The surface that this binder covers is a largely nonpolar patch on AlpA, a phage transcriptional regulator from Burkholderiaceae. Helices and their adjoining loops present proline, phenylalanine and leucine side chains, with backbone groups available for hydrogen bonds among them. The binder is a helical miniprotein of 69 residues.

The target sequence, which may be one domain of the protein: MANKSTPTEARLVLPQDGVSRFTQIAAFLPFSRETWRKLVRDGKAPQPIRIGDRCTVWKNADIHAWLASPNTYQVN

The starting binder: SEPDERLERLLEKFERGDISEQLEVYEELVEFVKGMSAEEVYRLFSPYFPENPRYETLYRHVIYRLENQ

Structure prediction before any mutation:
Amino acid sequence: MANKSTPTEARLVLPQDGVSRFTQIAAFLPFSRETWRKLVRDGKAPQPIRIGDRCTVWKNADIHAWLASPNTYQVN
Amino acid sequence: SEPDERLERLLEKFERGDISEQLEVYEELVEFVKGMSAEEVYRLFSPYFPENPRYETLYRHVIYRLENQ
């Protein structure tokens, strides 16, 4: 009877489609928000999408692309 | 142990490194755990989780890379 706390639930999964906020992707980012912001500024992390004045998100497809090769990722 | 000491050196390099060095440590960790099971990686990393929340995040990335190879 182990269906309450299976090992697969300990594995965080980012959806393949849609968008996520920084707090959702932070589980996979060993960097501070400040460091992530610098990577974004330098073109070494995906560019965000702003929704209104207070909401910044990233396309999940772009985050998956970054996660596959963080040290070589380049915008465009 | 030898694997513990190697992990500690990589974590220290990550802590003291600039952004470029931190990205390099990312790849070094993936290479270091290559061939290990997910359970073995958890046992190796989990003692360090209380020290710094970022170490659990590094673990999650490493597991992501192992399972999506």
């Amino acid at each position: 009877m182990a269906n309450k706390s299976t090992p697969t639930e300990a594995r965080l999964v980012l959806p393949q489609d849609g968008v996520s906020r920084f707090t959702q992707i932070a589980a996979f980012l060993p960097f501070s928000r400040e460091t992530w912001r610098k990577l974004v500024r330098d073109g070494k992390a995906p560019q965000p999408i702003r929704i209104g004045d207070r909401c910044t998100v990233w396309k999940n497809a772009d985050i998956h692309a970054w996660l596959a090769s963080p040290n070589t990722y380049q915008v465009n | 142990s030898e694997p513990d000491e190697r992990l500690e050196r990589l974590l220290e390099k990550f802590e003291r490194g600039d952004i470029s060095e931190q990205l390099e440590v990312y790849e070094e960790l993936v290479e270091f755990v290559k061939g290990m099971s997910a359970e073995e990686v958890y046992r190796l990393f989990s003692p360090y989780f209380p020290e710094n929340p970022r170490y659990e995040t590094l673990y999650r990335h490493v597991i992501y890379r192992l399972e999506n190879q």

All structures and outcomes described here are computed predictions, untested by experiment. At the start, the binder's second and fourth helices make most of the contacts, around the target's Pro30 and Phe31 loop and its stretch from His64 to Asn71. Each candidate is made from the working design, the best so far, and judged against it.

The first candidate carries H61W in the fourth helix, where histidine rests against the target's Leu67. Scoring H61W suggests essentially unchanged binding, and the replacement is not kept. The indole also reaches target Pro30, Phe31, Trp66 and Pro70, but binder Phe14 and Gln22 lose touch with Phe31, so gains and losses may cancel.

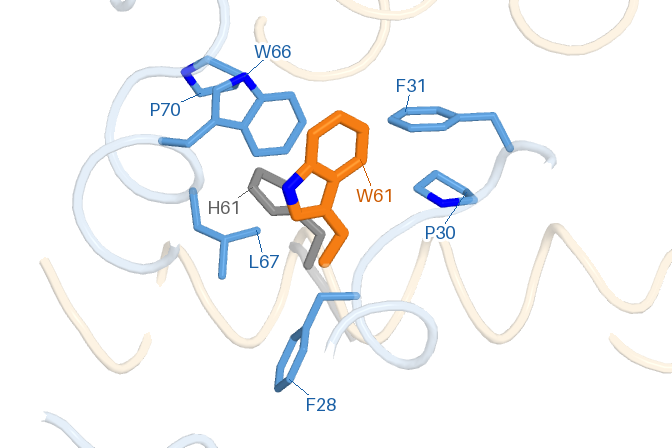
H61W, with the old side chain in gray, the new one in orange and target residues, including Pro30, Trp66, Leu67 and Pro70, in blue. Here and below, any dashes link polar atoms that lie close in one sampled model; the text follows the consensus of the predictions, so the two can differ.

F14W/Y26N/E67Q alters three helices. Binder Phe14 lies against target Pro30 and Phe31; Tyr26 meets target Pro30, Trp66 and Pro70 and hydrogen-bonds to the Phe28 backbone; Glu67 forms a salt bridge with target Arg11. With these replacements in place, predicted binding falls. No reliable bound arrangement emerges, and the loss cannot be assigned to any one of them.

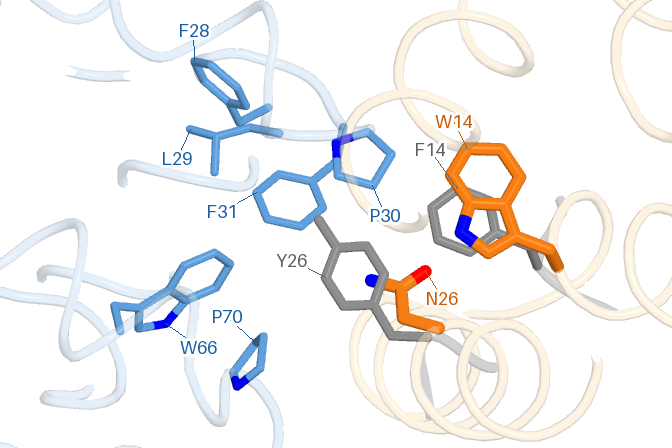
Y26N and F14W beside target Phe28, Pro30, Phe31, Trp66 and Pro70.

E24K reverses a charge in the second helix, where glutamate has no lasting contact with the target. Compared with the working design, it produces equivalent modelled binding and is set aside. The lysine only grazes target Asn71, probably too peripheral a position for its charge to matter.

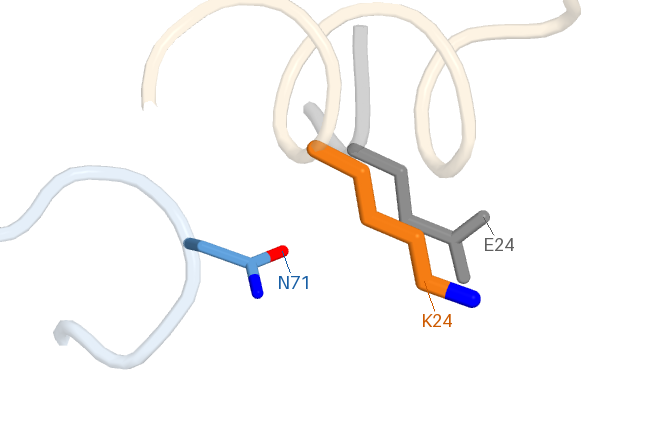
E24K near target Asn71.

R9E makes the opposite reversal in the first helix, at an arginine that also lacks a steady partner. Scoring R9E suggests about the same binding, so the starting sequence stays. Glutamate likewise remains clear of the target. As with E24K, binder Tyr26 loses its hydrogen bond to the target's Phe28 backbone while another appears elsewhere.

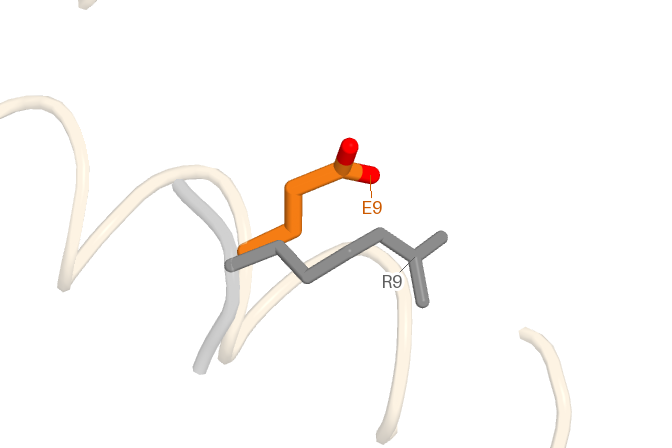
R9E, with no target residue close enough to be drawn.

M36F/T57S/H61W combines a loop position that has no regular target contact with two in the fourth helix: Thr57, against target Phe28, Leu29 and Pro30, and His61, against target Leu67. With all three in place, predicted binding rises, and this becomes the working design. Binder Phe36 stays off the interface, Ser57 hydrogen-bonds to the target's Ala26 backbone, and Trp61 adds a bond to the Leu67 backbone to its broad packing. Binder Arg60 also gains a bond to the backbone of target Ala27. Since H61W alone was neutral, the smaller serine may let the helix settle into these bonds, though its contribution is not isolated.

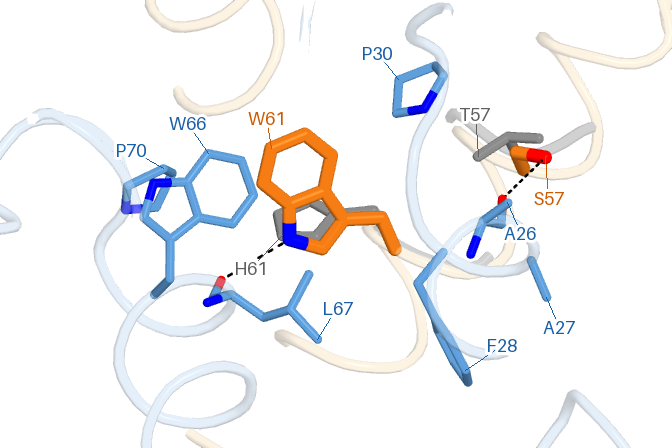
H61W and T57S among target Ala26, Phe28, Pro30, Trp66, Leu67 and Pro70.

In L23N/L58I/R65Y, the outgoing Leu23 touches target Phe31, Trp66 and Pro70, Leu58 touches target Pro30, and Arg65 lies against target Ala68 and bonds to its backbone. Compared with the working design, the candidate produces far looser predicted binding, with no dependable placement on the target. A polar amide among nonpolar rings is one plausible cost, but either of the other replacements could contribute.

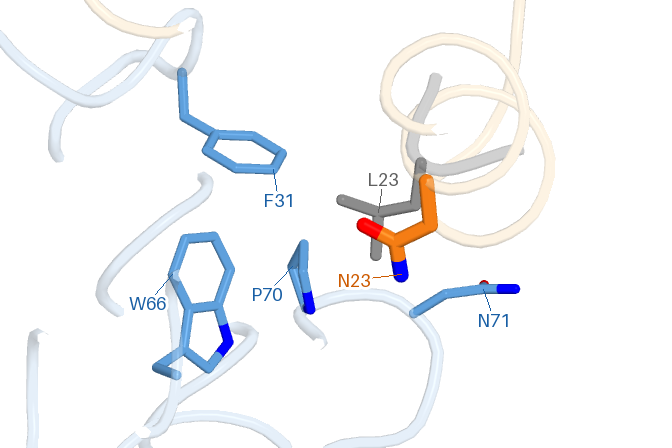
L23N facing target Phe31, Trp66, Pro70 and Asn71.

F14L/S57Y replaces the binder's ring on target Pro30 and the serine that contacts target Leu29 and the Ala26 backbone. Scoring the pair suggests poorer binding. The complex cannot be modelled with confidence; tyrosine may be too bulky for the serine's niche, and leucine may cover the proline less well.

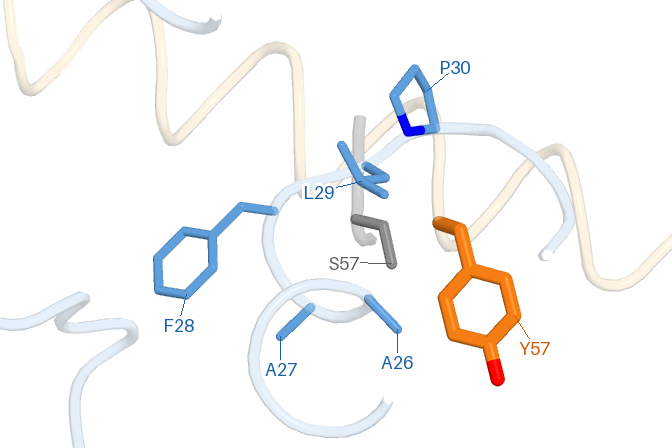
S57Y alongside the target segment from Ala26 to Pro30.

L23T/R54E changes the leucine among target Phe31, Trp66 and Pro70, together with a fourth-helix arginine lying on target Pro30 and Ser32. With both in place, computed binding falls sharply, and the binder's position becomes uncertain. Each new side chain is shorter and offers less hydrocarbon, which could leave the target loop poorly covered.

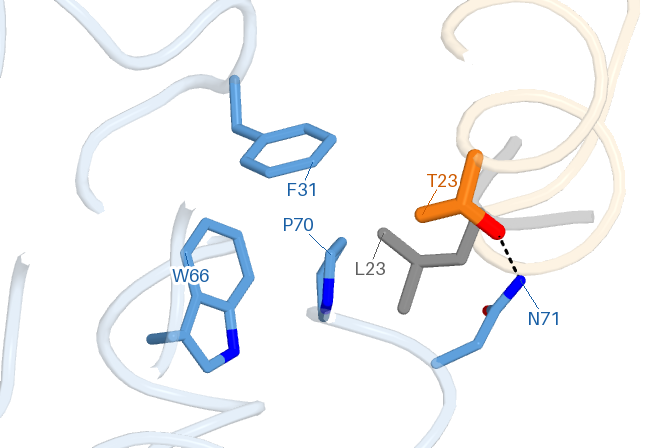
L23T with target Phe31, Trp66, Pro70 and Asn71.

R65Q changes only the arginine that leans on target Ala68 and hydrogen-bonds to its backbone. Set against the working design, it produces much looser predicted binding. No trustworthy structure is available to explain this, but the loss belongs to one position. Glutamine can also donate hydrogen bonds, so arginine's reach or charge probably matters.

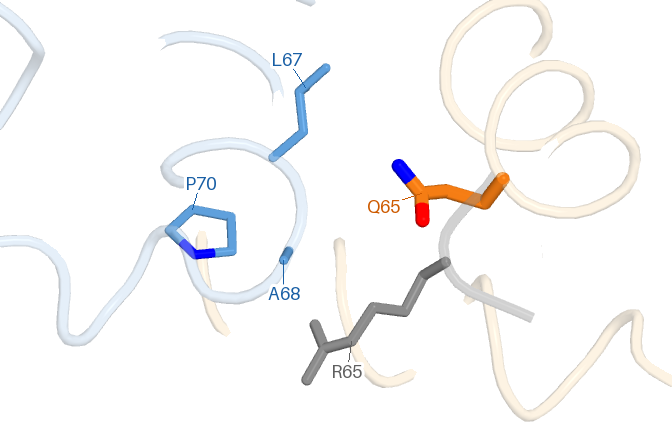
R65Q near target Leu67, Ala68 and Pro70.

I19V/E24K trims a second-helix isoleucine that meets target Phe31, Thr35 and Leu39, and replaces the glutamate now brushing target Asn71. Scoring I19V/E24K suggests better binding, and both are carried forward. Valine and lysine keep the same partners, so the contacts do not explain the gain. The earlier neutral result for E24K hints at valine, although that comparison used a different background.

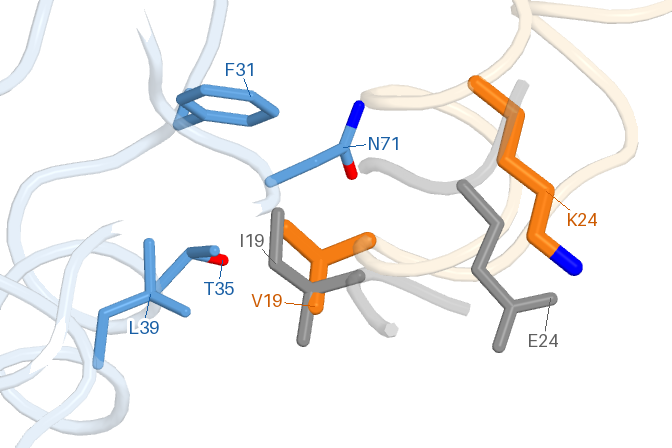
I19V and E24K with target Phe31, Thr35, Leu39 and Asn71.

V19N/E39L/R54W replaces that valine, a third-helix glutamate without a stable target contact, and Arg54, which now spans target Pro30, Phe31 and Ser32. With this set in place, predicted binding drops steeply, and no convincing complex forms. Asparagine may suit the valine's largely nonpolar site badly, or a rigid indole may fit the loop less well than a flexible arginine.

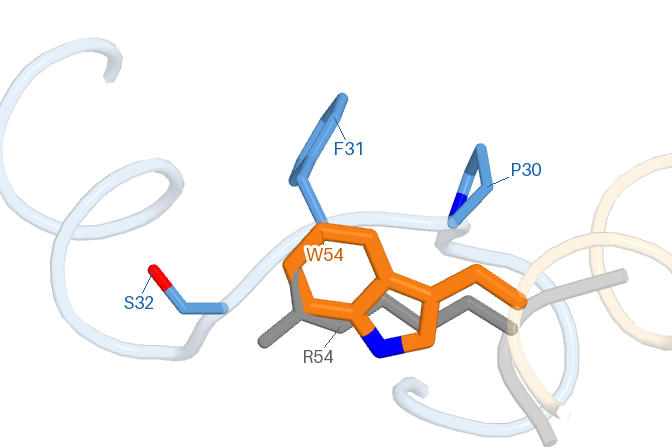
R54W over target Pro30, Phe31 and Ser32.

E27L/R54F/R60W removes three binder charges. Glu27 skims target Pro70 and Asn71, Arg54 covers the same loop as before, and Arg60 touches target Leu12, Ala27 and Phe28 while bonding to the Ala27 backbone. Relative to the working design, the candidate produces far looser modelled binding. Leu27 packs against the glutamate's neighbours and Phe54 retains the loop contacts, but Trp60 keeps only target Leu12. The lost backbone bond is a plausible part of the cost.

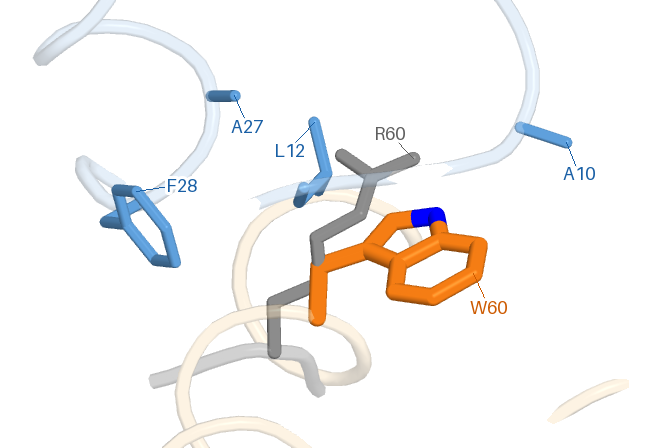
R60W beside target Ala10, Leu12, Ala27 and Phe28.

Y26M acts on the second helix, where tyrosine by now touches only target Pro70. Scoring Y26M suggests much better binding, and it joins the working design. Methionine reaches target Pro30 and Phe31 as well as Pro70, while binder Trp61 withdraws from the first two. A flexible nonpolar chain probably fits between these rings more easily than tyrosine can with the large indole nearby.

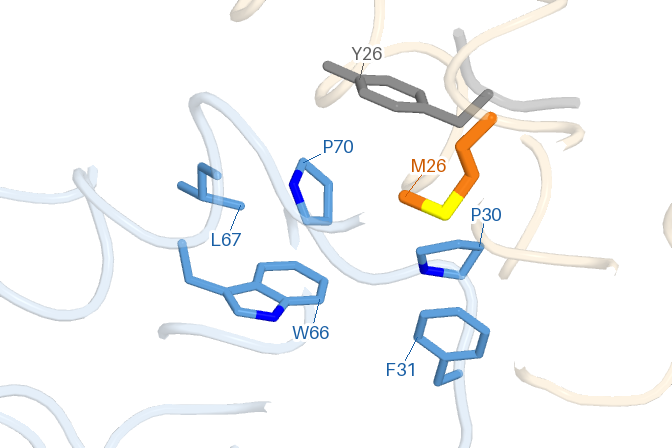
Y26M among target Pro30, Phe31, Trp66, Leu67 and Pro70.

R65H returns to the arginine bonded to the backbone of target Ala68. With R65H in place, expected binding falls a long way. Histidine still touches Ala68 but bonds to the target's Leu67 backbone instead. As with glutamine, a shorter and mostly neutral donor seems unable to stand in for arginine.

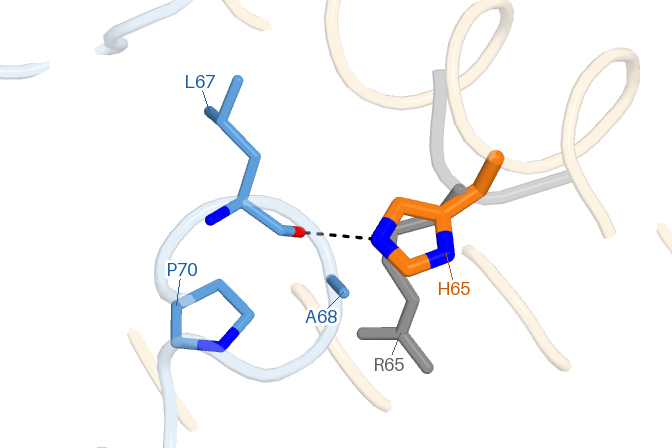
R65H next to target Leu67, Ala68 and Pro70.

W61I replaces the indole that rests on target Leu67 and Pro70 and bonds to the Leu67 backbone. Compared with the working design, it produces far looser predicted binding. Isoleucine touches target Phe28 and Leu67 but loses both Pro70 and the hydrogen bond. Given the similar showing of histidine and tryptophan earlier, the site may prefer a flat ring to a branched aliphatic chain.

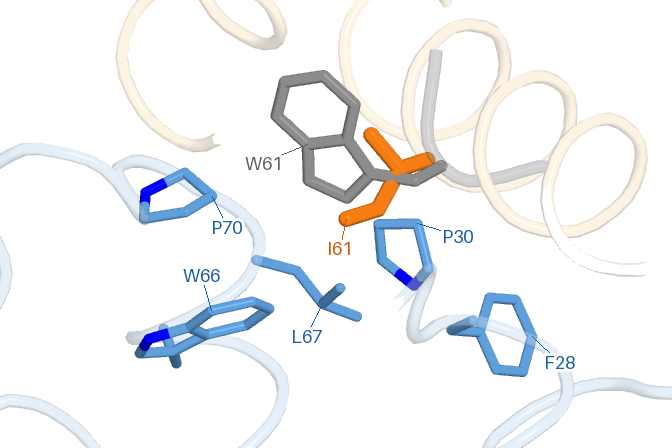
W61I with target Phe28, Pro30, Trp66, Leu67 and Pro70.

S57V/Y64F removes two hydroxyls from the fourth helix. Ser57 bonds to the backbone of target Ala26 and Ala27, while binder Tyr64 lies on target His64 and Leu67 and bonds to that histidine's side chain and backbone. Scoring the pair suggests much poorer binding. Val57 sits on target Phe28, Leu29 and Pro30, and Phe64 retains only Leu67. Both positions lose their hydrogen bonds, the likely cause, though their shares cannot be separated.

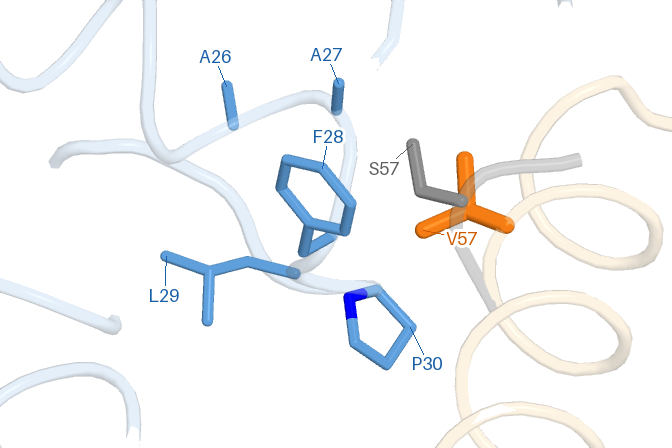
S57V against target Ala26, Ala27, Phe28, Leu29 and Pro30.

E2P/R60N/W61F involves a first-helix glutamate off the interface, the arginine on target Leu12, Phe28 and the Ala27 backbone, and the tryptophan on target Leu67 and Pro70. With these in place, predicted binding stays roughly level, and the working design is retained. Binder Pro2 finds no steady partner, Asn60 reproduces the arginine's contacts, and Phe61 keeps the packing without the hydrogen bond. The ring at position 61 may therefore matter more than its bond.

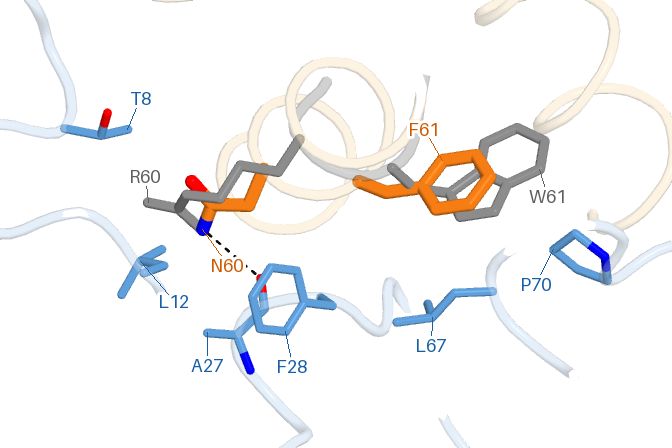
R60N and W61F with target Leu12, Ala27, Phe28, Leu67 and Pro70.

Q22Y/R54Y/R60I replaces a second-helix glutamine on target Phe31, the arginine spanning target Pro30 to Ser32, and the arginine bonded to target Ala27. Against the working design, it produces looser computed binding. Tyr22 adds target Thr35 and Tyr54 keeps the loop contacts, but Ile60 touches only target Phe28. Binder Leu23 and Met26 also lose Phe31, and Ser57 its bond to target Ala26, so the added bulk may disturb more than it contributes.

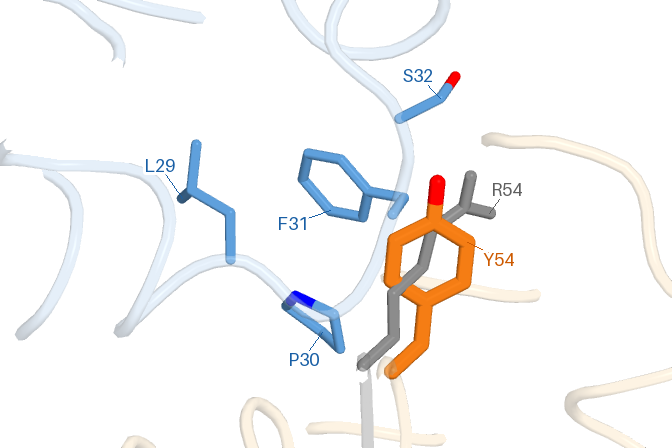
R54Y beside target Leu29, Pro30, Phe31 and Ser32.

The best design overall carries I19V/E24K/Y26M/M36F/T57S/H61W. It is predicted to bind far better than the start, and its interface is modelled with confidence.

Its sequence: SEPDERLERLLEKFERGDVSEQLKVMEELVEFVKGFSAEEVYRLFSPYFPENPRYESLYRWVIYRLENQ

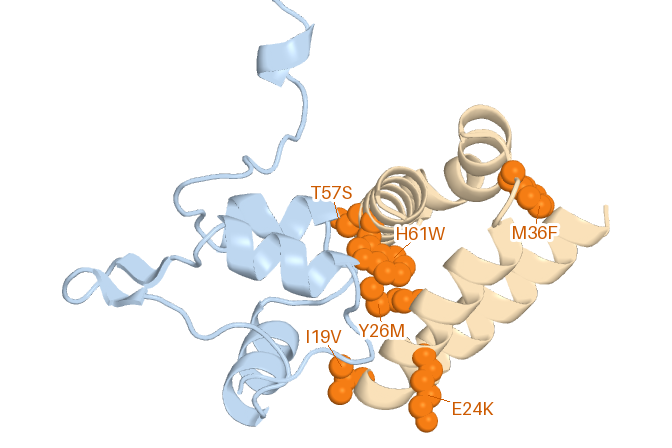
The whole final complex, with the target in pale blue, the binder in pale orange and side chains that differ from the start as orange spheres.

The predictions favor a binder that covers the target's Pro30, Phe31 and Pro70 with moderately sized nonpolar side chains from its second helix: valine at 19, leucine at 23 and, most clearly, methionine at 26. Binder Phe14, Gln22, Arg54 and Leu58 complete the cover of the loop. Position 61 appears to need a flat ring against target Leu67.

Along the fourth helix, they favor hydrogen bonds to the target's backbone. These come from a small hydroxyl-bearing residue at 57 for target Ala26 and Ala27, a donor such as arginine or asparagine at 60 for Ala27, tyrosine at 64 for His64, and arginine at 65 for Ala68.

The firmest predicted penalties come from single replacements: glutamine or histidine at binder position 65, and isoleucine at 61. Combined replacements argue more tentatively against polar residues at 19, 23 and 26, exchanging Arg54, removing the hydroxyls at 57 and 64, and placing bulk at 57 or a hydrophobic side chain at 60. In these models, extra nonpolar surface does not make up for losing the hydrogen bonds around the patch.